# Swaps in a minibinder against a carbamoyl phosphate synthase-like protein

The starting design, a 92-residue helical minibinder, lay with its third and fourth helices against a carbamoyl phosphate synthase-like protein from Corynebacterium glaucum. All structures and binding outcomes here were computed, not measured.

Target, possibly one domain of the protein: MTTTNPTYAADQRPHLPVVVKPRVSRGGRGVEVVETQDRFTEITDPGLIVQEFAPGEEFCPQLFISPTTGETEVVVLHKTAMKEGRVGNAAAVERATDQAVADLARETASAIGLTGPLDMDIRYTEAGRPVLLEVNARFGANSEHAPEILAAFLEEVA

Starting binder: EGKVDYEELEKRVEELAKKIKEDPESDEKYEEIRDYVYEQLKKEKSKGGAIRMLILVYRIILRVLGEPDDYVMGRIQELLESWAEKVRELFR

In silico complex, binder last:
């Protein structure tokens, strides 16, 4: 039995929304953003954990780092269709200018020493600080909105 | 010689991407789109044109697949690498 689904006293509330997810997940499925106290009280599965939802906007910067020169191209994408109560839904993205997200993406790539195409997920915390959620060393599913990244790759390797 | 019919290319790429969406573990489906695009690349007259074609093809594939998982994205990466090598061979 896990203790990852905390019990709240009757006069206590989590700071909604919260993320409820399996302690052991399979490809990220089963993650729910819980927006209401009524819905939260329905969740009794001891295999789920509760964590504070970072309520800020989410971004998926796409990068290409030349393996030859180290030159880095970054296109910041903003997930504009992050719908309330829906997990993994990036129904719409748009290009964005956000220097803090771009800087975090570049710093992350440099610190890890990755080259080539990269896909990251970054979200703002409630305190207004961007935090890294995930790095994938490949083109991201949303890279269709950042054709510069594919172009940089093709100009390097073709 | 030949000239790329971009309306036909878009329709065919959409069809081939749908086959991948329906059976994403079939090597044959990835080989089919790989080879189709190879033949279209041979019709391009410049490296720039070939690169623009690949950007278009890639965007169509992702649009059809929606949110492909890591396995499918890895296979798409392999396709891009194969096509890039073909472009390099054609316009060396």
């Amino acid at each position: 039995m896990t203790t990852t689904n905390p019990t709240y006293a009757a006069d206590q509330r989590p700071h909604l929304p919260v993320v409820v997810k399996p302690r052991v997940s399979r490809g990220g499925r089963g993650v729910e953003v819980v927006e209401t106290q009524d819905r939260f009280t329905e969740i009794t599965d001891p295999g789920l954990i509760v964590q504070e939802f970072a309520p800020g906007e989410e971004f998926c910067p796409q990068l290409f780092i030349s393996p030859t020169t180290g030159e880095t191209e970054v296109v910041v994408l903003h997930k504009t269709a992050m719908k309330e109560g829906r997990v993994g839904n990036a129904a719409a993205v748009e290009r964005a200018t956000d220097q803090a997200v771009a800087d975090l993406a570049r710093e992350t790539a440099s610190a890890i020493g990755l080259t080539g195409p990269l896909d990251m997920d970054i979200r703002y915390t409630e305190a207004g600080r961007p935090v890294l959620l995930e790095v994938n060393a490949r083109f991201g599913a949303n890279s269709e909105h950042a054709p510069e990244i594919l172009a940089a790759f093709l100009e390097e390797v073709a | 010689e030949g000239k790329v019919d971009y309306e036909e290319l878009e329709k065919r790429v959409e069809e081939l991407a749908k086959k991948i969406k329906e059976d994403p573990e079939s090597d044959e489906k990835y080989e089919e789109i790989r080879d189709y695009v190879y033949e279209q690349l041979k019709k391009e007259k410049s490296k720039g044109g070939a690169i623009r074609m690949l950007i278009l093809v890639y965007r169509i594939i992702l649009r059809v697949l929606g949110e492909p998982d890591d396995y499918v994205m890895g296979r798409i990466q392999e396709l891009l690498e194969s096509w890039a090598e073909k472009v390099r061979e054609l316009f060396r």

From the binder's third helix, Ile51, Leu54, Ile55 and Tyr58 covered a hydrophobic stretch of target helix comprising Leu150, Ala151 and Leu154. From its fourth, Met73, Gln77 and Leu80 gathered around the target's loop residue Phe139, while Asp70 formed a salt bridge with the target's Arg138.

Each mutant was built on the best design so far, called the template, and compared with it. Residues belong to the binder unless assigned to the target.

## Arginine in place of Lys11, isoleucine in place of Leu65, asparagine in place of Gly74, alanine in place of Lys86

With these swaps, predicted binding improved. Only Asn74, in the fourth helix, reached the target, just grazing its Arg138, and Glu67 lost a hydrogen bond to the backbone of target Ala90. The contacts did not explain the gain. All four swaps entered the template.

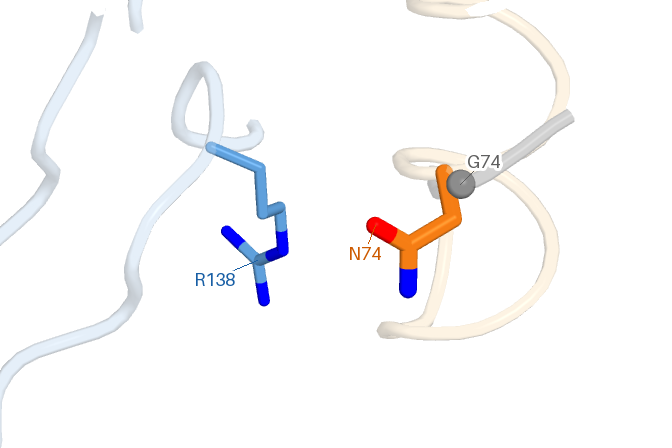
Asparagine in place of Gly74 beside target Arg138, with the old residue gray, the new one orange and the target blue. Here and below, any dashes link polar atoms that lie close in one sampled model; the text counts only contacts that most of the models share.

## Phenylalanine in place of Tyr58, glycine in place of Glu67

This mutant was predicted to outbind the template. Without the hydroxyl, Phe58 gave up a hydrogen bond to target Ser143 but still lay against target Phe139 and Leu150. Gly67, in the loop between the binding helices, gave up a salt bridge to target Lys83.

New contacts formed nearby: Leu62 with target Ser143, Arg63 with target Glu144, and Leu80 with target Phe153 instead of Leu150. This repacking may have outweighed the lost polar bonds, though neither swap could be credited alone. Both were carried forward.

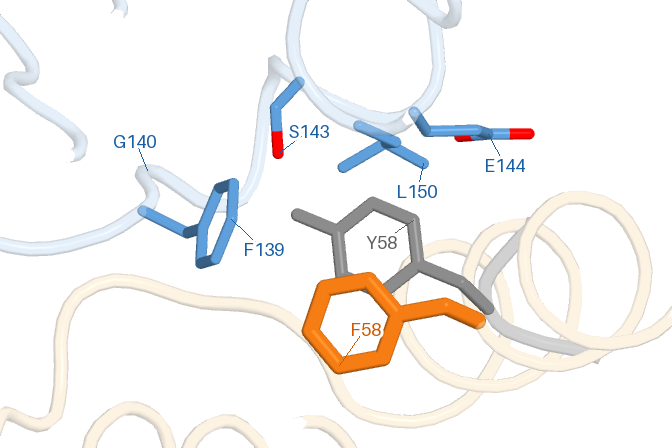
Phenylalanine in place of Tyr58, with target Phe139, Ser143 and Leu150.

## Histidine in place of Arg59, arginine in place of Pro68, phenylalanine in place of Asp70, lysine in place of Gln77

Were these swaps adopted, the target was expected to be held far more weakly. His59 and Lys77 lost the hydrogen bonds their predecessors had made to the backbone of target Glu144 and Phe139, respectively. Phe70 leaned on target Arg138 but could not pair with its charge. Arg68 gained a hydrogen bond to target Asn89, yet brought positive charge near target Lys83. The lost bonds and the repulsion probably added up, and the template stayed.

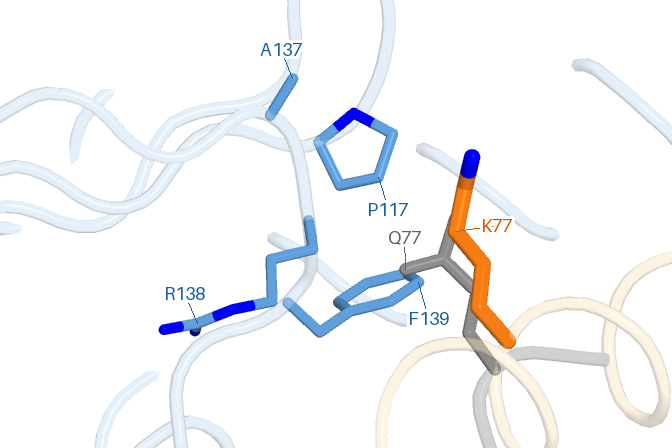
Lysine in place of Gln77, with target Pro117, Arg138 and Phe139.

## Proline in place of Lys47, arginine in place of Leu62, histidine in place of Arg63, tyrosine in place of Leu80

When these were introduced, the modelled complex was much weaker. Pro47, a poor fit for a helix, lost the lysine's hydrogen bond to the backbone of target Ala158, and His63 let go of target Glu144. Tyr80 met only target Leu150, whereas leucine had fitted among the target's Phe139, Phe153 and Leu154. A new hydrogen bond from Arg62 to the backbone of target Ala141 apparently could not compensate. Nothing was kept.

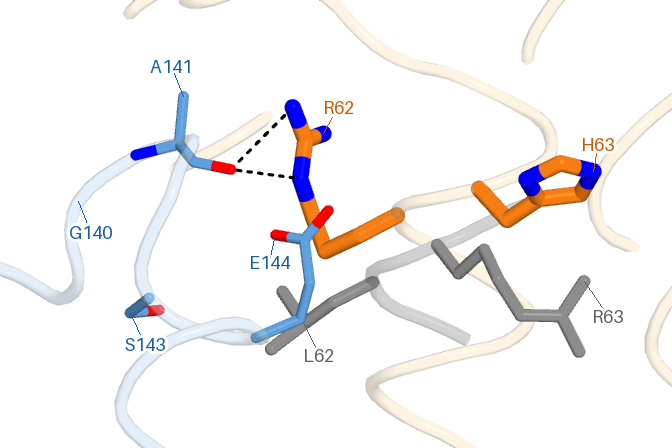
Arginine in place of Leu62 and histidine in place of Arg63, with target Ala141, Ser143 and Glu144.

## Glutamate in place of Ile51, alanine in place of Arg59, glutamine in place of Arg63, arginine in place of Leu80

For this combination, predicted binding fell steeply, and the mutant could not be placed reliably on the target. In the template, Ile51 and Leu80 both covered target Leu154, so charges there would probably be buried against a greasy surface. Ala59 also lacked a side chain able to hydrogen-bond. These explanations rested on the old contacts alone, and the template stood.

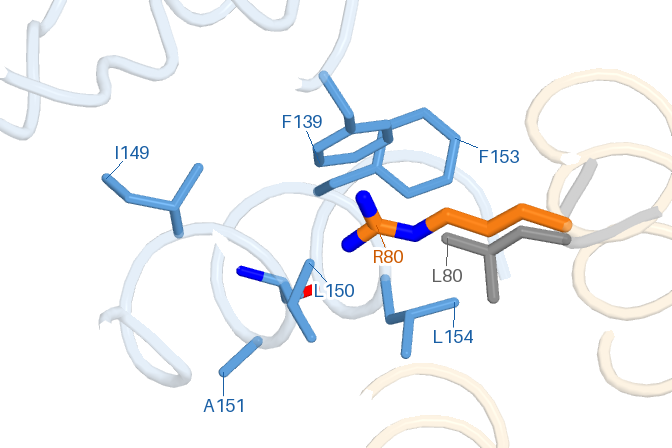
Arginine in place of Leu80, laid onto the earlier design's pose near target Phe139, Phe153 and Leu154.

## Lysine in place of Leu54, glutamate in place of Phe58, lysine in place of Arg59, isoleucine in place of Val87

This binder was predicted to fall far short of the template, and its position on the target was uncertain. Leu54 had rested on target Leu154, and Phe58 on target Phe139 and Leu150. Charging those hydrophobic positions seemed a likelier cause than the conservative swaps at Arg59 and Val87, though none was isolated. All were dropped.

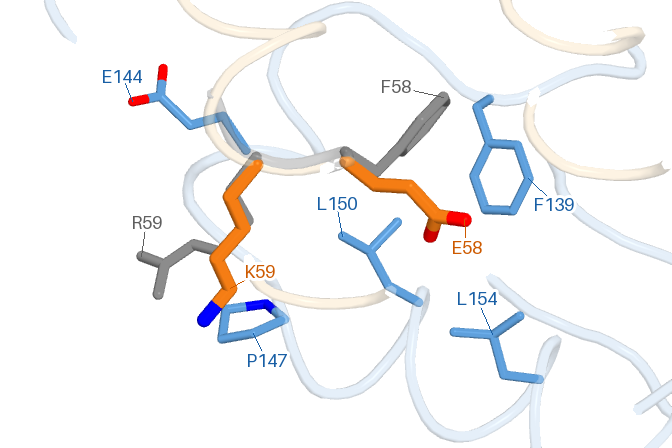
Lysine in place of Arg59 and glutamate in place of Phe58, laid onto the earlier design's pose near target Phe139, Glu144 and Leu150.

## Asparagine in place of Gln77, glutamate in place of Leu80

Should this pair be adopted, a weaker hold on the target was predicted. Asn77, though shorter, preserved the glutamine's contacts, including its hydrogen bond to the backbone of target Phe139. Glu80 left target Phe139 and Leu154 and only brushed target Leu150 and Phe153. A carboxylate is costly to strip of water, making it the likelier culprit in this hydrophobic spot. The template was unchanged.

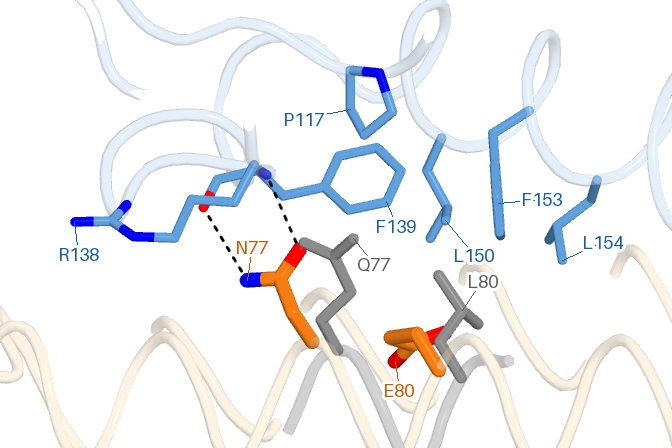
Asparagine in place of Gln77 and glutamate in place of Leu80, with target Phe139, Phe153 and Leu154.

## Leucine in place of Ile33, leucine in place of Glu85

When these leucines were introduced, the computed complex was about as tight as before. Leu33, in the second helix, stayed away from the target. Leu85 reached target Val157, which glutamate had not, as did Ala84, while Glu81 met target Phe153. This extra contact at the rim brought no clear benefit, and the pair was set aside.

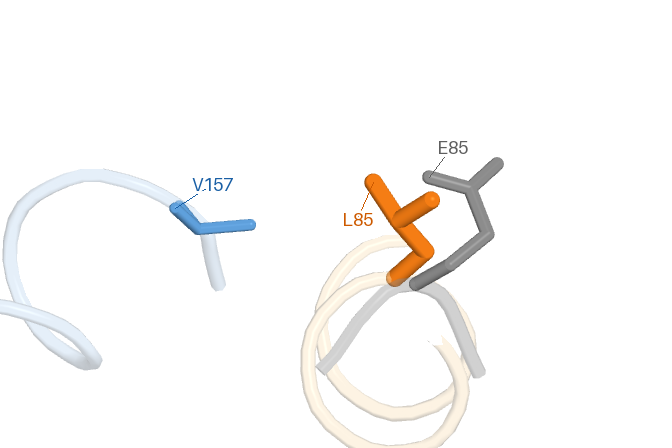
Leucine in place of Glu85, with target Val157.

## Glutamate in place of Lys47, glycine in place of Arg63, asparagine in place of Gln77, threonine in place of Ala84

Here, predicted binding got much worse. Glu47 could not donate the lysine's hydrogen bond to the backbone of target Ala158. Gly63 all but lost target Glu144 and may have loosened the third helix. Asn77 again kept its contacts, and Thr84 added target Val157, but Leu80 slipped off target Leu154. The losses seemingly dominated, so the template remained.

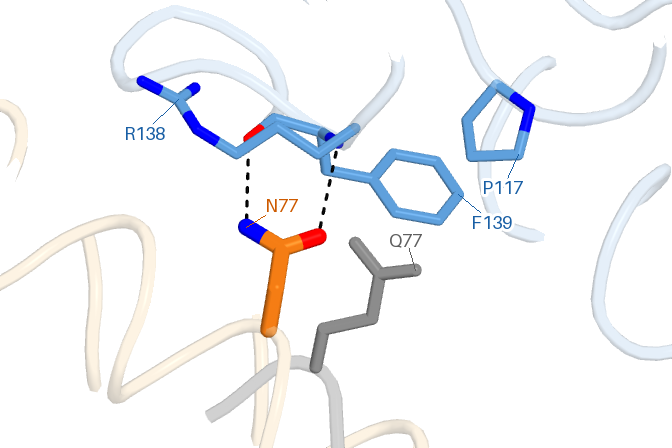
Asparagine in place of Gln77, with target Pro117, Arg138 and Phe139.

## Serine in place of Glu1, asparagine in place of Ser26, leucine in place of Ile76, leucine in place of Glu85

This mutant surpassed the template in predicted binding. Ser1 and Asn26, in loops, and Leu76, in the fourth helix, had no lasting contact with the target. Leu85 and Ala84 again met target Val157, and Glu81 met target Phe153, while Phe58 left target Phe139. The same added contacts had earlier brought no gain, so they did not explain this one. All four swaps joined the template.

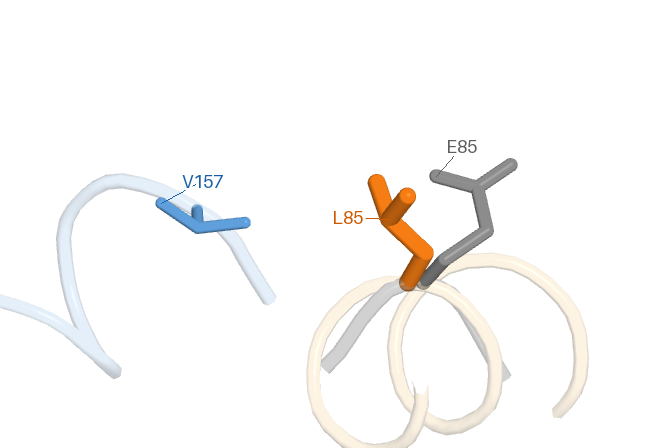
Leucine in place of Glu85, beside target Val157.

## Valine in place of Lys47, lysine in place of Arg59, histidine in place of Leu62, phenylalanine in place of Arg88

If these were adopted, the expected grip would be far weaker. The template's Lys47, Arg59 and Arg88 had hydrogen-bonded to the backbone of target Ala158, Glu144 and Val157, respectively. Their replacements hardly reached those residues, and His62 lost the leucine's snug fit against target Ser143 and Glu144. Lys59 kept the positive charge without the bond, suggesting that geometry mattered more than charge there. None was retained.

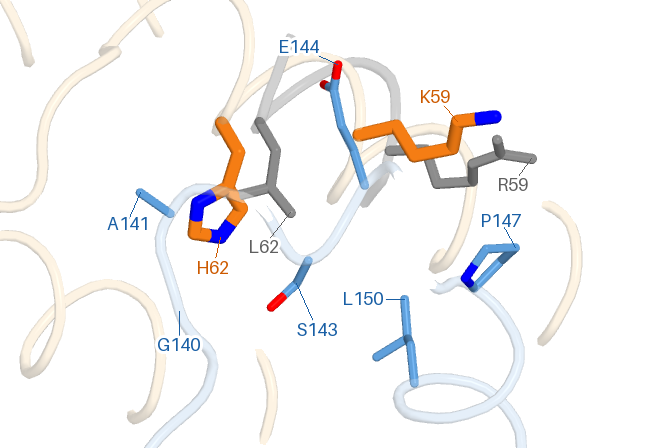
Histidine in place of Leu62 and lysine in place of Arg59, with target Ser143, Glu144 and Pro147.

## Tryptophan in place of Ile51, valine in place of Arg88

When this pair was introduced, the modelled complex weakened greatly. Trp51 still touched target Leu154 but left target Ala158, and Val88 lost the arginine's hydrogen bond to target Val157. Lys47 and Val87 also lost their hydrogen bond and packing, respectively, at target Ala158. The bulky ring may have pried this end of the interface open, or the missing arginine may have released it. Both swaps were discarded.

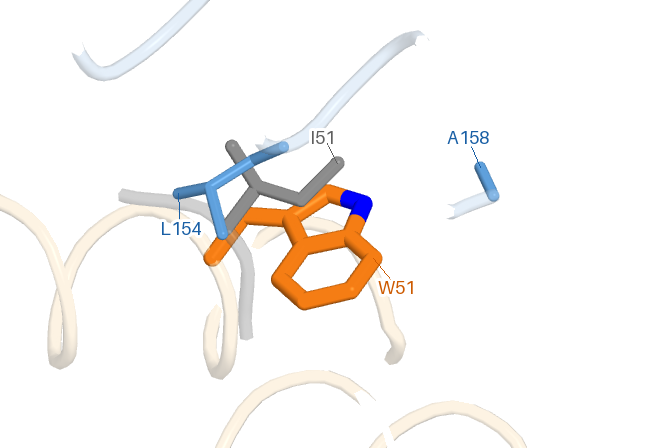
Tryptophan in place of Ile51, with target Leu154 and Ala158.

## Histidine in place of Arg63, isoleucine in place of Pro68, lysine in place of Gln77, valine in place of Glu81

As for these swaps, predicted binding declined. His63 gained a hydrogen bond to target Glu144, and Val81 stayed on target Phe153, but Ile68 only skimmed target Ala141, where proline had rested. Lys77 once more failed to bond to the backbone of target Phe139. That loss was a plausible cause, since an amide can both donate and accept hydrogen bonds whereas lysine only donates. The template held.

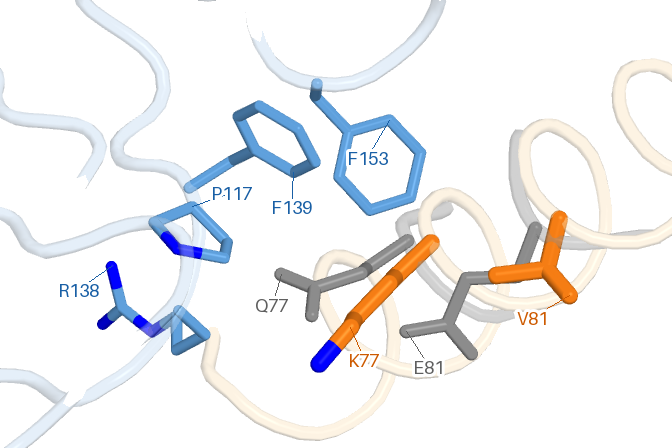
Lysine in place of Gln77 and valine in place of Glu81, with target Arg138, Phe139 and Phe153.

## Glutamine in place of Arg59, aspartate in place of Gly67

This binder roughly matched the template in predicted affinity. Gln59 lost target Pro147 but kept the hydrogen bond to the backbone of target Glu144, suggesting that a neutral side chain could do the arginine's job. Asp67 made no steady contact, where glycine had made only faint ones. Neither swap was taken up.

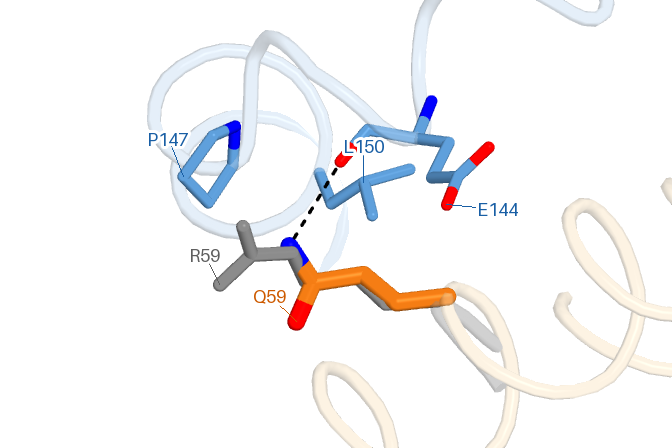
Glutamine in place of Arg59, with target Glu144 and Pro147.

## Glutamate in place of Tyr38, glutamine in place of Arg59, serine in place of Pro68, tyrosine in place of Ala86

Were these adopted, the target was expected to be held about equally tightly. Gln59 again bonded to the backbone of target Glu144. Ser68 gave up the proline's contact with target Ala141, which therefore looked dispensable. Positions 38 and 86 were clear of the target before and after. The template stayed.

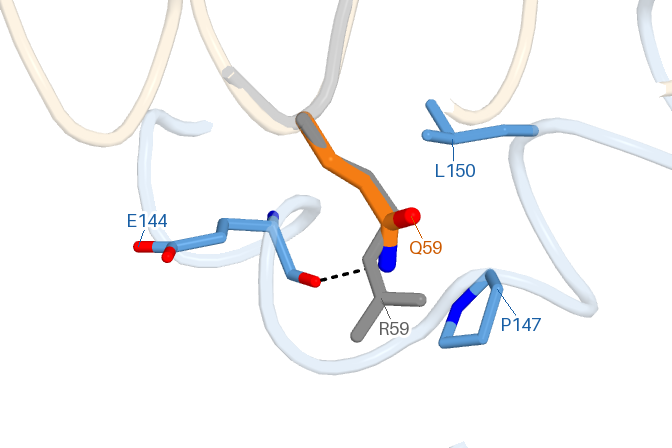
Glutamine in place of Arg59, with target Glu144, Pro147 and Leu150.

## Glutamine in place of Leu54, phenylalanine in place of Ile55

When these swaps were made in the third helix, the predicted complex was weaker. Gln54 set a polar group against target Leu154, while Phe55 spread beyond target Leu150 and Ala151 to Pro147 and Leu154. Arg63 gained a salt bridge to target Glu144, but Ile51 lost its packing and Lys47 its hydrogen bond. The larger ring may have displaced its neighbours, or the buried amide may have been costly. Neither was kept.

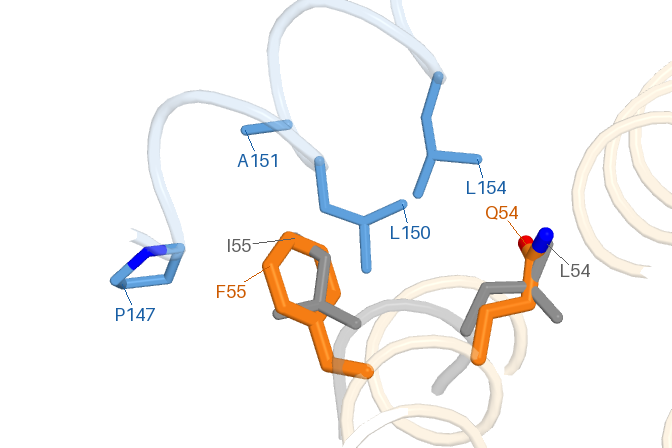
Phenylalanine in place of Ile55 and glutamine in place of Leu54, with target Pro147, Leu150, Ala151 and Leu154.

## The final design

The best design was the last template, predicted with a confident interface to bind far better than the start. It carried Ser1, Arg11, Asn26, Phe58, Ile65, Gly67, Asn74, Leu76, Leu85 and Ala86.

Final binder: SGKVDYEELERRVEELAKKIKEDPENDEKYEEIRDYVYEQLKKEKSKGGAIRMLILVFRIILRVIGGPDDYVMNRLQELLESWALAVRELFR

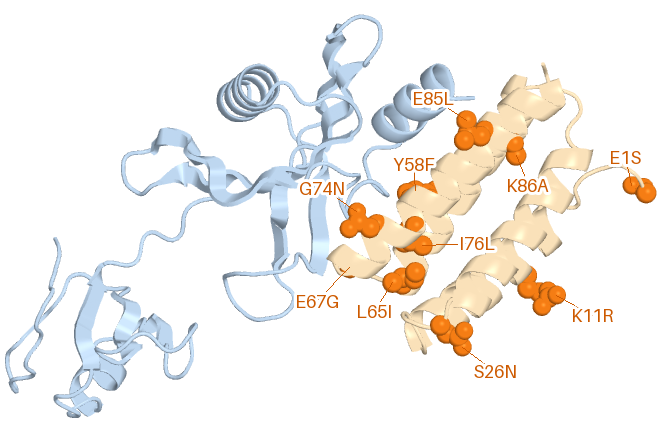
The whole final complex, with the target pale blue, the binder pale orange and side chains that differ from the start as orange spheres.

## What this target wants

The predictions favored a hydrophobic center: aliphatic side chains at binder positions 51, 54, 55 and 80 and phenylalanine at 58, covering the target's Leu150, Ala151, Phe153 and Leu154. Met73 and Leu80 covered target Phe139, and Leu62 lay against target Ser143 and Glu144.

Around that center, they favored side chains that hydrogen-bond to the target's backbone: Lys47 to Ala158, Arg88 to Val157, arginine or glutamine at 59 to Glu144, and Gln77 to Phe139. Asparagine at 77 kept that bond but appeared only in mutants predicted to be weaker. The better designs also retained the salt bridge from Asp70 to target Arg138.

The predictions disfavored mutants that put charged or polar groups in the center, crowded positions 51, 55 or 80 with aromatic rings, or removed the backbone bonds. Because swaps always came in groups, these preferences were inferred from patterns across mutants.